# Designing an antibody Fv against cob(I)alamin adenosyltransferase

The target is cob(I)alamin adenosyltransferase/cobinamide ATP-dependent adenosyltransferase from Oscillospiraceae.

Target sequence: MEKAKVHIYCGDGKGKTTAAIGLSVRSCGRGWPVVLSQFLKGSTSGELNVLRTLPDYHYIPAPTTTCKFIFQMTEQEKADYGRQVRRHFADTVEAVEKYHAKLLVLDEVLDAVAMGMLSDEELADFLRNRPADLEVVMTGRAPTPCTDPLADYITRMQKVRHPFDKGLNARQGVEF

Starting Fv, numbered sequentially along each chain: VH: EVQLQQSGAELVKAGASVKLSCPASGLSSIYTFSHWVKQRPEQGLEWIGRIFYASGSTKFDPKFQGKATITADTSSNTAYLQLSSLTSEDTAVYYCARSNFYNHIYWGQGTTLTVSS VL: DIQMTQSSSSFSVSLGDRVTITCKATEDIKTKLAWYQQKPGSAPRLLISGASTLHTGVPSRFSGSGSGKDYTLSITSLQTEDVATYYCQQNYKLPYTFGGGTKLEIK

The predicted pose of the binder on its target:
Amino acid sequence: MEKAKVHIYCGDGKGKTTAAIGLSVRSCGRGWPVVLSQFLKGSTSGELNVLRTLPDYHYIPAPTTTCKFIFQMTEQEKADYGRQVRRHFADTVEAVEKYHAKLLVLDEVLDAVAMGMLSDEELADFLRNRPADLEVVMTGRAPTPCTDPLADYITRMQKVRHPFDKGLNARQGVEF
Amino acid sequence: EVQLQQSGAELVKAGASVKLSCPASGLSSIYTFSHWVKQRPEQGLEWIGRIFYASGSTKFDPKFQGKATITADTSSNTAYLQLSSLTSEDTAVYYCARSNFYNHIYWGQGTTLTVSS
Amino acid sequence: DIQMTQSSSSFSVSLGDRVTITCKATEDIKTKLAWYQQKPGSAPRLLISGASTLHTGVPSRFSGSGSGKDYTLSITSLQTEDVATYYCQQNYKLPYTFGGGTKLEIK
């Protein structure tokens, strides 16, 4: 049996998280146990109301909602946040064991690595040593140096046009 | 290459406690699990429990609750099994095993524990 | 807890035989089953994971099958080095319980 694949959904365009969730619903529809772990998003979005009702679909919300950008944080705040992110990833991995996940979605994990909150090499080591039947999807703005060579699929979502550039705010039911 | 070098044979009196060690080399990730397995003389294998290195989280077979404690030291890449209130039923070979999640891929050589009256 | 039963504790076998070892769970384990080989004085060795996946370095004469509660390990053309005790283990639900073992003995 061939080893399951690693996917990166990246870029500055809309659709990374939506595409990952869409794949996860497809997998769930085939009876796959799914773990969805979000790293940086702390707000509720509409799809979560449906995902919570799906059989063998396990959602792990982001550890902390913060209004601060990383450059606004003190060194102590960065250290505290890093510990929360690393604990969150550990909890995610334990959930893979508990539920025998066949698909793992690590939403915005690449951004957590880019911010220095999670080790690039440790994430890559997890991928190398994961169960042979565990499909993994990672999202974020860009592949990381250690995870790029491990990806079997890299899809970049490029913004061509967006109404936010003309002043439209996020809308319930579409953006969240 | 991955090697698990378990601590040497132990001869311990009934009622005492013992702590067995399982240092590993050749493993770099803390997102892995270490398991302990008991085998009494001429008997089958019994799963005792496992520890997740990244969090220290443990799970046990109910038969070993209160008997066994599993700990790990990530800096030395070592798992430990402590057995308390030893009786003759604790005389066995104890194996440690490392797994990515479920399957025991790397095994130590086993540590023989003999409990004397 | 899930109990695993290997109905035969031993088989008398001849070299070249096809041998089938069975393992039964008390509930559906969704193919989350491993097979281990153990020779006297040695640690167990992983043979099969996920009921049917041959571990790296294990000879192709070993195979596994099954679903639900019922699983088998097969050895075609038995060799001298295959004389050992074989254990199944379910890893579907904690605690990850072993079967009682099946020992192969030369006739």
């Amino acid at each position: 049996m061939e080893k399951a694949k690693v996917h990166i959904y990246c870029g500055d365009g809309k659709g990374k998280t939506t595409a990952a969730i869409g794949l996860s619903v497809r997998s769930c529809g085939r009876g796959w146990p799914v773990v969805l772990s979000q790293f940086l998003k702390g707000s509720t979005s509409g799809e979560l109301n449906v995902l919570r009702t799906l059989p063998d679909y396990h959602y792990i919300p982001a550890p902390t909602t913060t209004c601060k950008f990383i450059f606004q944080m003190t060194e102590q705040e960065k250290a505290d946040y890093g510990r929360q992110v690393r604990r969150h990833f550990a909890d995610t991995v334990e959930a893979v064991e508990k539920y025998h996940a066949k698909l793992l979605v690590l939403d915005e994990v690449l951004d957590a690595v880019a911010m220095g909150m999670l080790s690039d090499e440790e994430l890559a080591d997890f991928l190398r040593n994961r169960p042979a039947d565990l499909e993994v999807v990672m999202t974020g703005r860009a592949p990381t140096p250690c995870t790029d060579p491990l990806a079997d699929y890299i899809t970049r979502m490029q913004k061509v046009r967006h109404p936010f550039d003309k002043g439209l705010n996020a809308r319930q039911g579409v953006e969240f | 290459e991955v090697q698990l070098q378990q601590s040497g044979a132990e001869l311990v009196k009934a009622g005492a406690s013992v702590k067995l060690s399982c240092p590993a080399s050749g493993l770099s990730s803390i997102y892995t699990f270490s398991h302990w397995v008991k085998q009494r003389p001429e008997q089958g294998l019994e799963w005792i429990g496992r520890i997740f290195y990244a969090s220290g989280s443990t799970k046990f077979d109910p038969k070993f609750q209160g008997k066994a404690t599993i700990t790990a030291d990530t800096s030395s890449n070592t798992a430990y099994l402590q057995l308390s209130s030893l009786t003759s039923e604790d005389t066995a070979v104890y194996y440690c095993a490392r797994s990515n999640f479920y399957n025991h891929i790397y095994w130590g050589q086993g540590t023989t524990l003999t409990v004397s009256s | 807890d899930i109990q695993m039963t290997q109905s035969s504790s031993s088989f008398s076998v001849s070299l070249g035989d096809r041998v089938t070892i069975t393992c039964k769970a008390t509930e559906d384990i969704k193919t989350k089953l491993a097979w281990y080989q153990q020779k006297p004085g040695s640690a167990p060795r992983l043979l099969i994971s996920g009921a049917s996946t041959l571990h790296t370095g294990v000879p192709s004469r070993f195979s596994g099958s099954g679903s639900g509660k019922d699983y088998t390990l097969s050895i075609t053309s038995l060799q001298t080095e295959d004389v050992a005790t074989y254990y199944c283990q379910q890893n579907y639900k904690l605690p990850y319980t072993f079967g009682g073992g099946t020992k192969l003995e030369i006739k």

Every structure and outcome here is a computed prediction, not a laboratory measurement.

## Design 1

Is binding predicted to survive VH Y31G + F33L intact? No, it weakens sharply. In the parent, here the starting Fv, VH Y31 in CDR-H1 rests against target F89, A90, V93 and E122, and VH F33 against target E97. The variant cannot be placed reliably on the target. Removing two aromatic rings probably costs too much contact surface, though their shares cannot be separated.

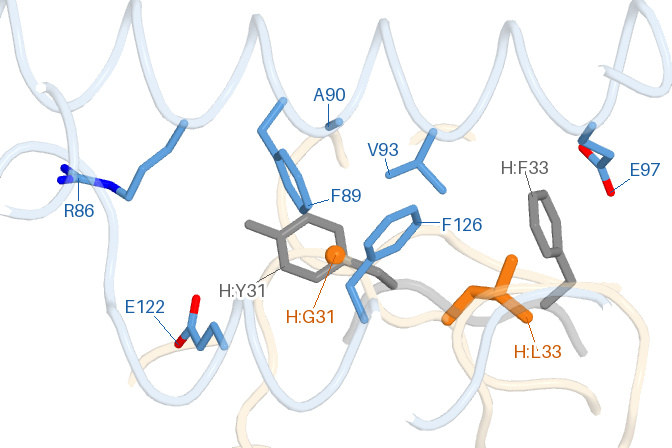
VH Y31G + F33L near target F89, A90, V93, E97 and E122, with old side chains gray, new ones orange and target residues blue. In every panel, a dashed line is a polar contact in that particular model; only those that persist from model to model count as bonds in the text.

## Design 2

Is VH F33I + R50E predicted to make a better binder? No, a far worse one, again without a dependable bound structure. The parent's VH R50, in CDR-H2, forms salt bridges with target E94 and E97. Glutamate would likely repel both, and the ring of VH F33 disappears from the same patch.

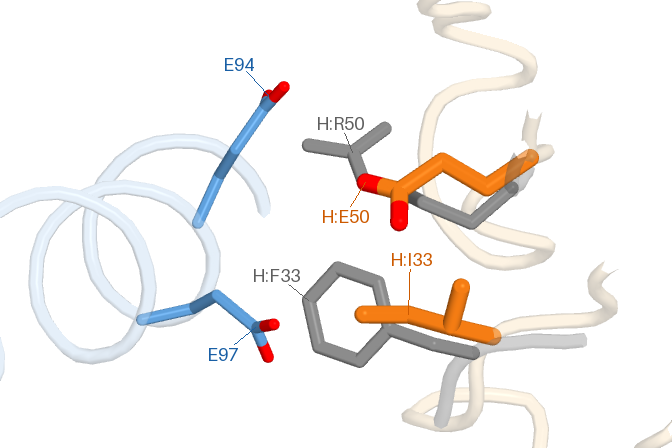
VH R50E + F33I beside target E94 and E97.

## Design 3

What does VH N100Y + VL K32R do to predicted affinity? It raises it. VH N100, in CDR-H3, only grazes the target, whereas tyrosine lies against target D125 and N129 and hydrogen-bonds to D125. In CDR-L1, arginine keeps the lysine's packing on target H100, adding a hydrogen bond to that residue's backbone and a salt bridge to target D133.

Longer reach plausibly helps at both positions. Elsewhere, VH S29 gains a hydrogen bond to target E122, while VH Y31 loses touch with target V93. This design becomes the parent.

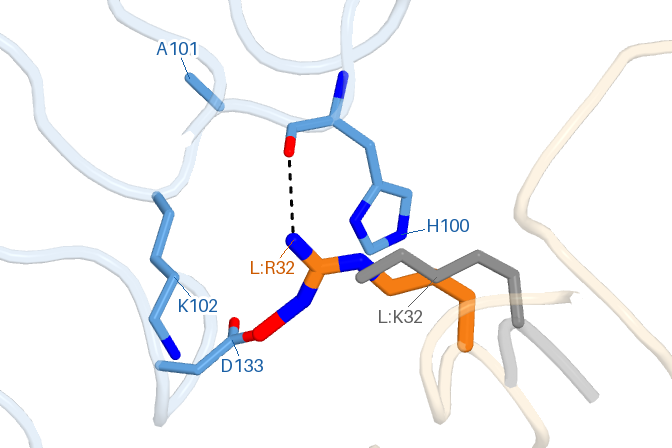
VL K32R beside target H100 and D133.

## Design 4

Does modelled binding hold up under VH F33M + VL Y92L? Yes, it is essentially intact. Methionine covers target E97 as phenylalanine did, so an aromatic ring seems dispensable there. In CDR-L3, leucine sits closer to target H100 than the tyrosine does and hydrogen-bonds to it through the backbone. With no net gain, the parent stays.

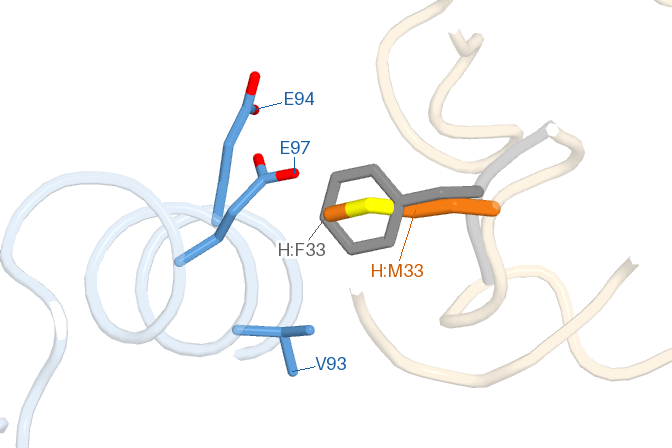
VH F33M near target V93, E94 and E97.

## Design 5

Is the VH F33W + Y100R variant predicted to outdo the parent? No, the two are comparable. Tryptophan extends the contact from target E97 to V93, and arginine turns the hydrogen bond with target D125 into a salt bridge while still touching N129. VH R50, however, loses its bridge to target E94, which may offset these gains. Neither replacement is kept.

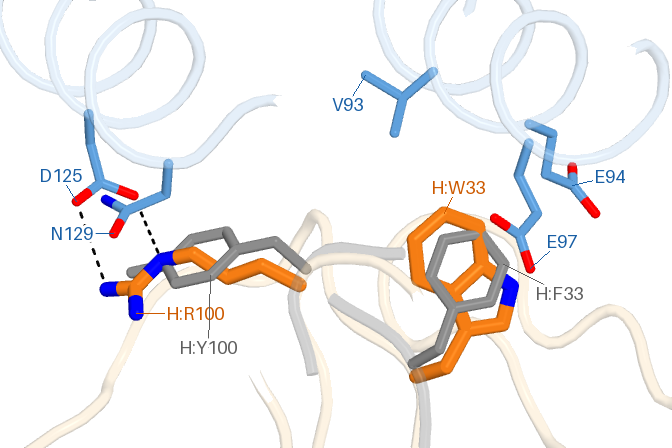
VH Y100R + F33W with target V93, E97, D125 and N129.

## Design 6

How does VH Y100H + VL Y96F affect expected affinity? It leaves it about the same, and the parent stands. Histidine, another polar ring, reproduces the tyrosine's hydrogen bond to target D125 and its packing on D125 and N129. Phenylalanine in CDR-L3 lacks the hydroxyl that bonds to target E97, suggesting that this bond is expendable.

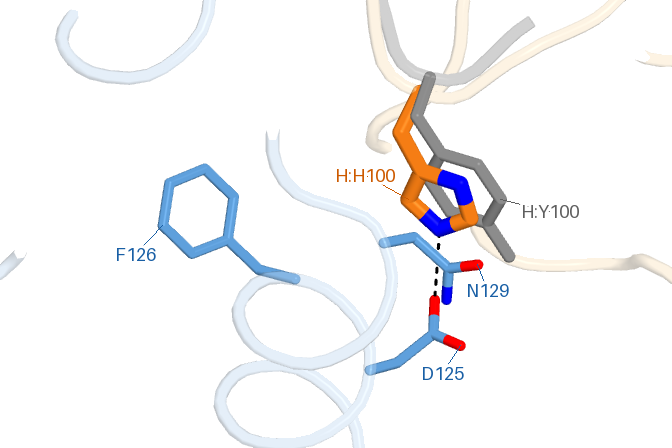
VH Y100H beside target D125, F126 and N129.

## Design 7

Is binding predicted to withstand VH Y100T + VL G50M? No, it weakens greatly. Threonine loses the tyrosine's contact with target D125 and hardly reaches N129. In CDR-L2, methionine adds bulk where glycine makes no stable contact, yet only brushes target H100. The short threonine is a plausible cause, but the methionine may contribute too.

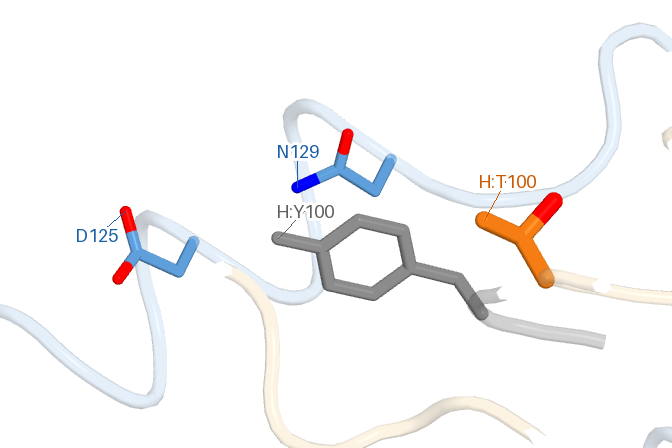
VH Y100T near target D125 and N129.

## Design 8

Does VH F52K + S57R give a better predicted binder? No, a much worse one. Both new CDR-H2 side chains form salt bridges with target E94, which VH S57 previously held by a hydrogen bond. But VH F52 covers target A90, V93 and E94, and lysine, though it packs on A90 and bonds to its backbone, leaves V93. Extra charge apparently cannot substitute for the ring's nonpolar contact, and it may crowd VH R50.

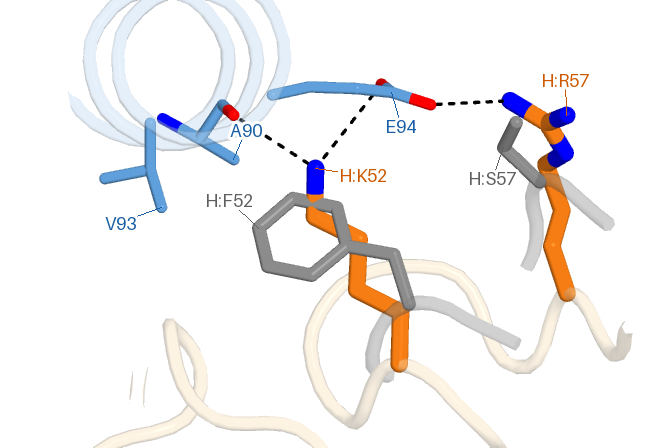
VH F52K + S57R with target A90, V93 and E94.

## Design 9

What happens to computed affinity with VH Y31K + F33V? It falls steeply. Lysine abandons the tyrosine's contacts with target F89, A90 and E122 for a salt bridge to D125. Valine fails to maintain the phenylalanine's contact with target E97, and VH R50 loses its bridge to target E94. As in design 1, stripping both CDR-H1 rings appears costly.

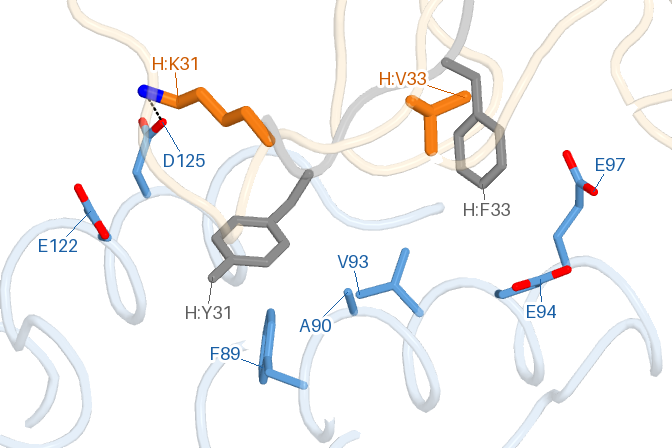
VH Y31K + F33V near target F89, A90, E97, E122 and D125.

## Design 10

Does predicted binding come through VH F33Y + Y100S + VL Y92F intact? No, it weakens. VH Y33 adds a hydrogen bond to target E97, and VL F92 closes in on target H100. Serine hydrogen-bonds to the backbone of target N129 and R130 but gives up the tyrosine's hold on D125. Shrinking VH position 100 is a likely cause, echoing design 7, although it is not tested alone.

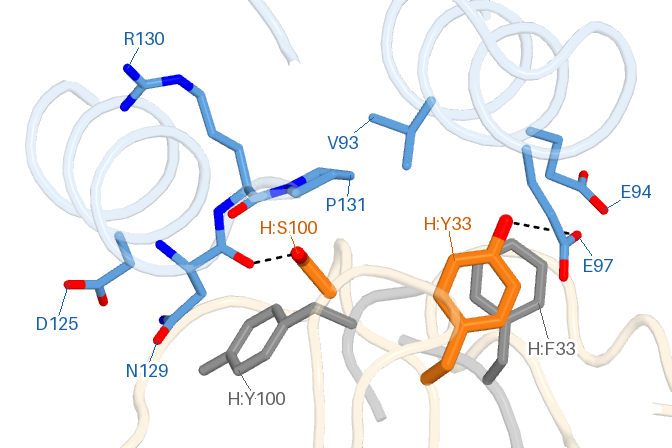
VH Y100S + F33Y with target E97, D125, N129 and R130.

## Design 11

Is VH S55D + VL R32K + Y96S predicted to be an improvement? No, it is comparable, so the parent remains. In CDR-H2, aspartate trades the serine's hydrogen bond to target E94 for a like charge near D91 and E94. Lysine retains the arginine's packing on target H100 and bridge to D133, though not its backbone hydrogen bond. VL S96 no longer contacts target E97. The contacts do not explain why these changes cost so little.

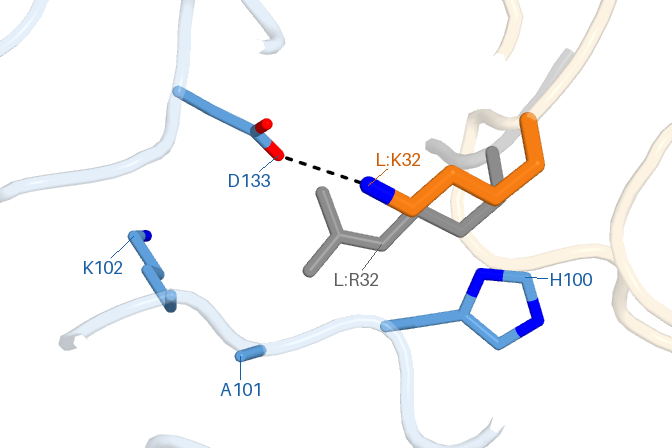
VL R32K beside target H100 and D133.

## Design 12

What does VH Y53L + VL Y96W do to modelled affinity? It increases it. Neither residue at VH position 53, in CDR-H2, makes lasting contact with the target. Tryptophan packs against target E97 instead of hydrogen-bonding to it. Meanwhile, VH Y100 gains a hydrogen bond to target N129, and VH Y102 one to the backbone of target E97.

The larger ring may help seat CDR-H3, but an indirect effect of the leucine is also possible. Both replacements pass into the new parent.

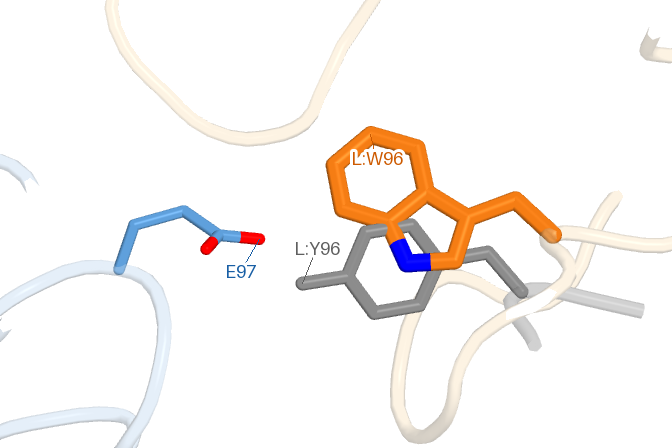
VL Y96W beside target E97.

## Design 13

Is binding expected to survive VH F101L + VL Y92K? Yes, about unchanged, and the parent is retained. VH F101, in CDR-H3, nestles among target V93, V96, E97, F126, R130 and P131. Leucine keeps V96, E97 and P131, which apparently suffices for a nonpolar side chain here. Lysine gives up most of the tyrosine's contact with target H100, while VL R32 gains a hydrogen bond to that residue's backbone.

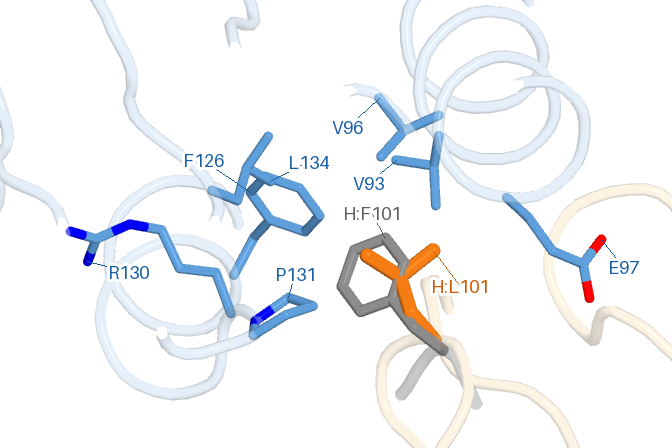
VH F101L among target V93, V96, E97, F126, R130 and P131.

## Design 14

Is the VH F101R + Y102T variant the better predicted binder? No, it is far worse. Arginine leaves most of the phenylalanine's largely nonpolar site, keeping target P131 and bonding to D133 and the backbone of A101. Threonine loses all that VH Y102 provides: hydrogen bonds to target H100 and the backbone of V96 and E97, and packing on E97, H100 and P131. Together, these two CDR-H3 residues seem to anchor the interface.

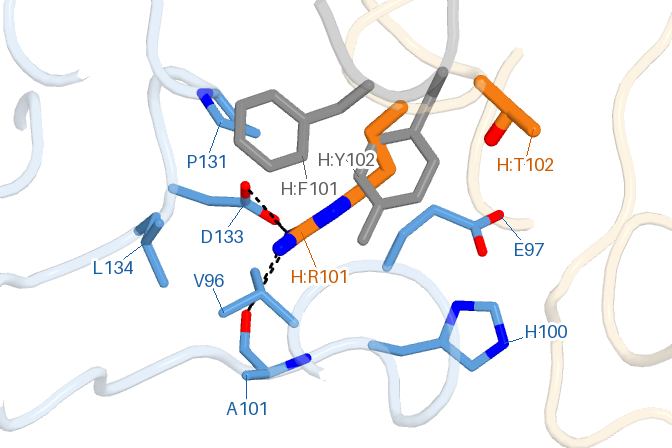
VH F101R + Y102T near target V96, E97, H100, P131 and D133.

## Design 15

Where does VH Y100W + F101L + VL Y92K leave predicted affinity? About level with the parent, which stays. This is design 13 plus tryptophan, which keeps the tyrosine's packing on target D125 and N129 and adds F126, but hydrogen-bonds only to N129. Leucine still occupies the nonpolar site, and lysine makes no steady contact. Size may matter more at VH position 100 than a bond to target D125.

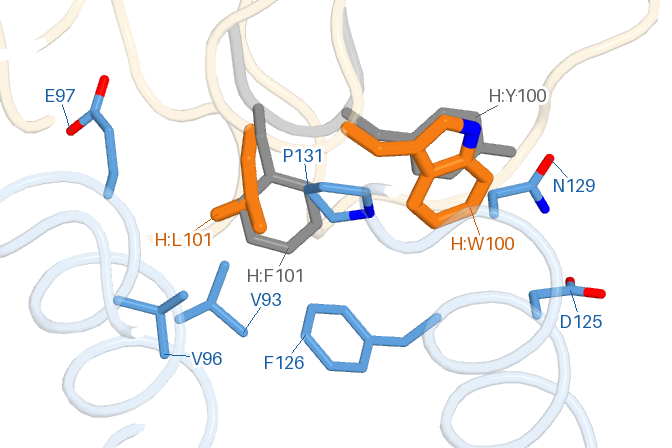
VH F101L + Y100W with target V93, V96, D125, F126, N129 and P131.

## Design 16

Does computed binding survive VH H104F + VL Y92W + L94Y intact? Yes, and it improves. In CDR-L3, VL Y94 packs on and hydrogen-bonds to target E97, which leucine does not steadily reach. VL W92 preserves the tyrosine's packing and backbone hydrogen bond with target H100, and VL R32 gains a hydrogen bond to the same histidine. VH position 104, in CDR-H3, stays clear of the target.

The new contact with target E97 is the most direct explanation, though no variant isolates it. All three replacements enter the parent.

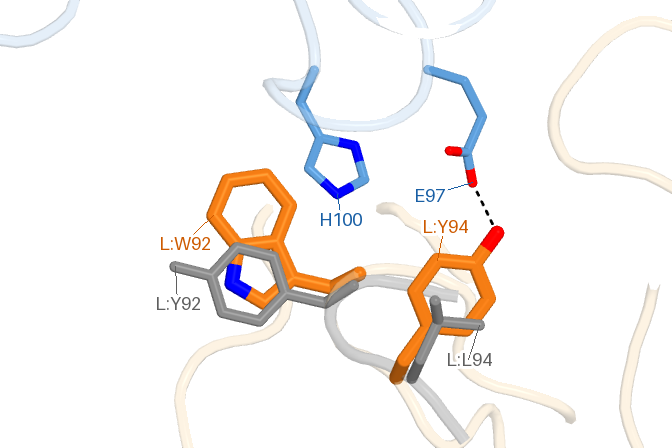
VL Y92W + L94Y beside target E97 and H100.

## Design 17

Is VH S29I + Y100A + F101L predicted to bind better? No, it is predicted to bind worse. Isoleucine in CDR-H1 cannot make the serine's hydrogen bond to target E122. Alanine still touches target N129, but has far less surface than tyrosine, and leucine loses the phenylalanine's contacts with target V93, F126 and R130. Since designs 13 and 15 tolerate that leucine, the other two replacements are likelier causes.

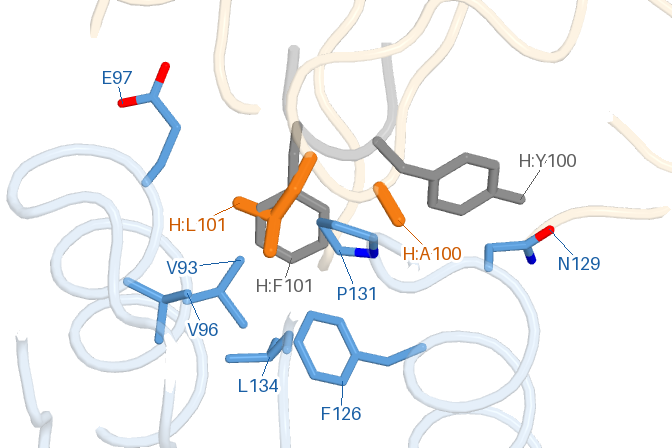
VH F101L + Y100A near target V93, V96, F126, N129 and P131.

## What the predictions favor

Design 16 is the best overall, with a confidently modelled interface and far better predicted binding than the starting Fv. It carries VH Y53L + N100Y + H104F and VL K32R + Y92W + L94Y + Y96W.

Final sequence: VH: EVQLQQSGAELVKAGASVKLSCPASGLSSIYTFSHWVKQRPEQGLEWIGRIFLASGSTKFDPKFQGKATITADTSSNTAYLQLSSLTSEDTAVYYCARSYFYNFIYWGQGTTLTVSS VL: DIQMTQSSSSFSVSLGDRVTITCKATEDIKTRLAWYQQKPGSAPRLLISGASTLHTGVPSRFSGSGSGKDYTLSITSLQTEDVATYYCQQNWKYPWTFGGGTKLEIK

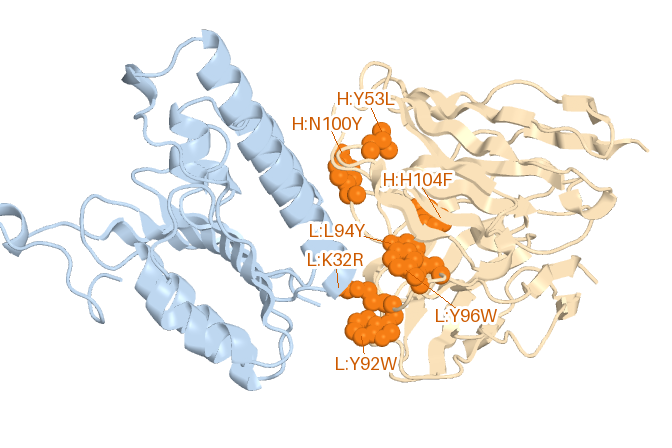
The whole final complex, with the target pale blue, the binder pale orange and the side chains that differ from the start shown as orange spheres.

The predictions favor covering the target's helical surface around F89, A90, V93, V96 and F126 with large hydrophobic side chains: aromatic rings at VH 31 and 52, and phenylalanine or leucine at VH 101. VH Y102 adds packing and hydrogen bonds where that surface meets the target's H100 loop.

Around target E94 and E97, they favor the positive charge of VH R50, hydroxyls at VH 57 and VL 94, and a sizeable residue at VH 33, whether phenylalanine, methionine or tryptophan. Arginine or lysine at VL 32 suits target H100 and D133. VH 100 does best with a large side chain capable of hydrogen bonding near target N129. VL 92 and 96 are more forgiving, although the best design has tryptophan at both.

Because replacements are always tested in groups, the cautions are inferences. The predictions argue against small residues at VH 100 or 102, leucine, isoleucine or valine at VH 33, and an acid at VH 50. Above all, they argue against trading the rings at VH 31, 52 or 101 for positive charges: each such design gains a salt bridge, yet is predicted to bind far worse.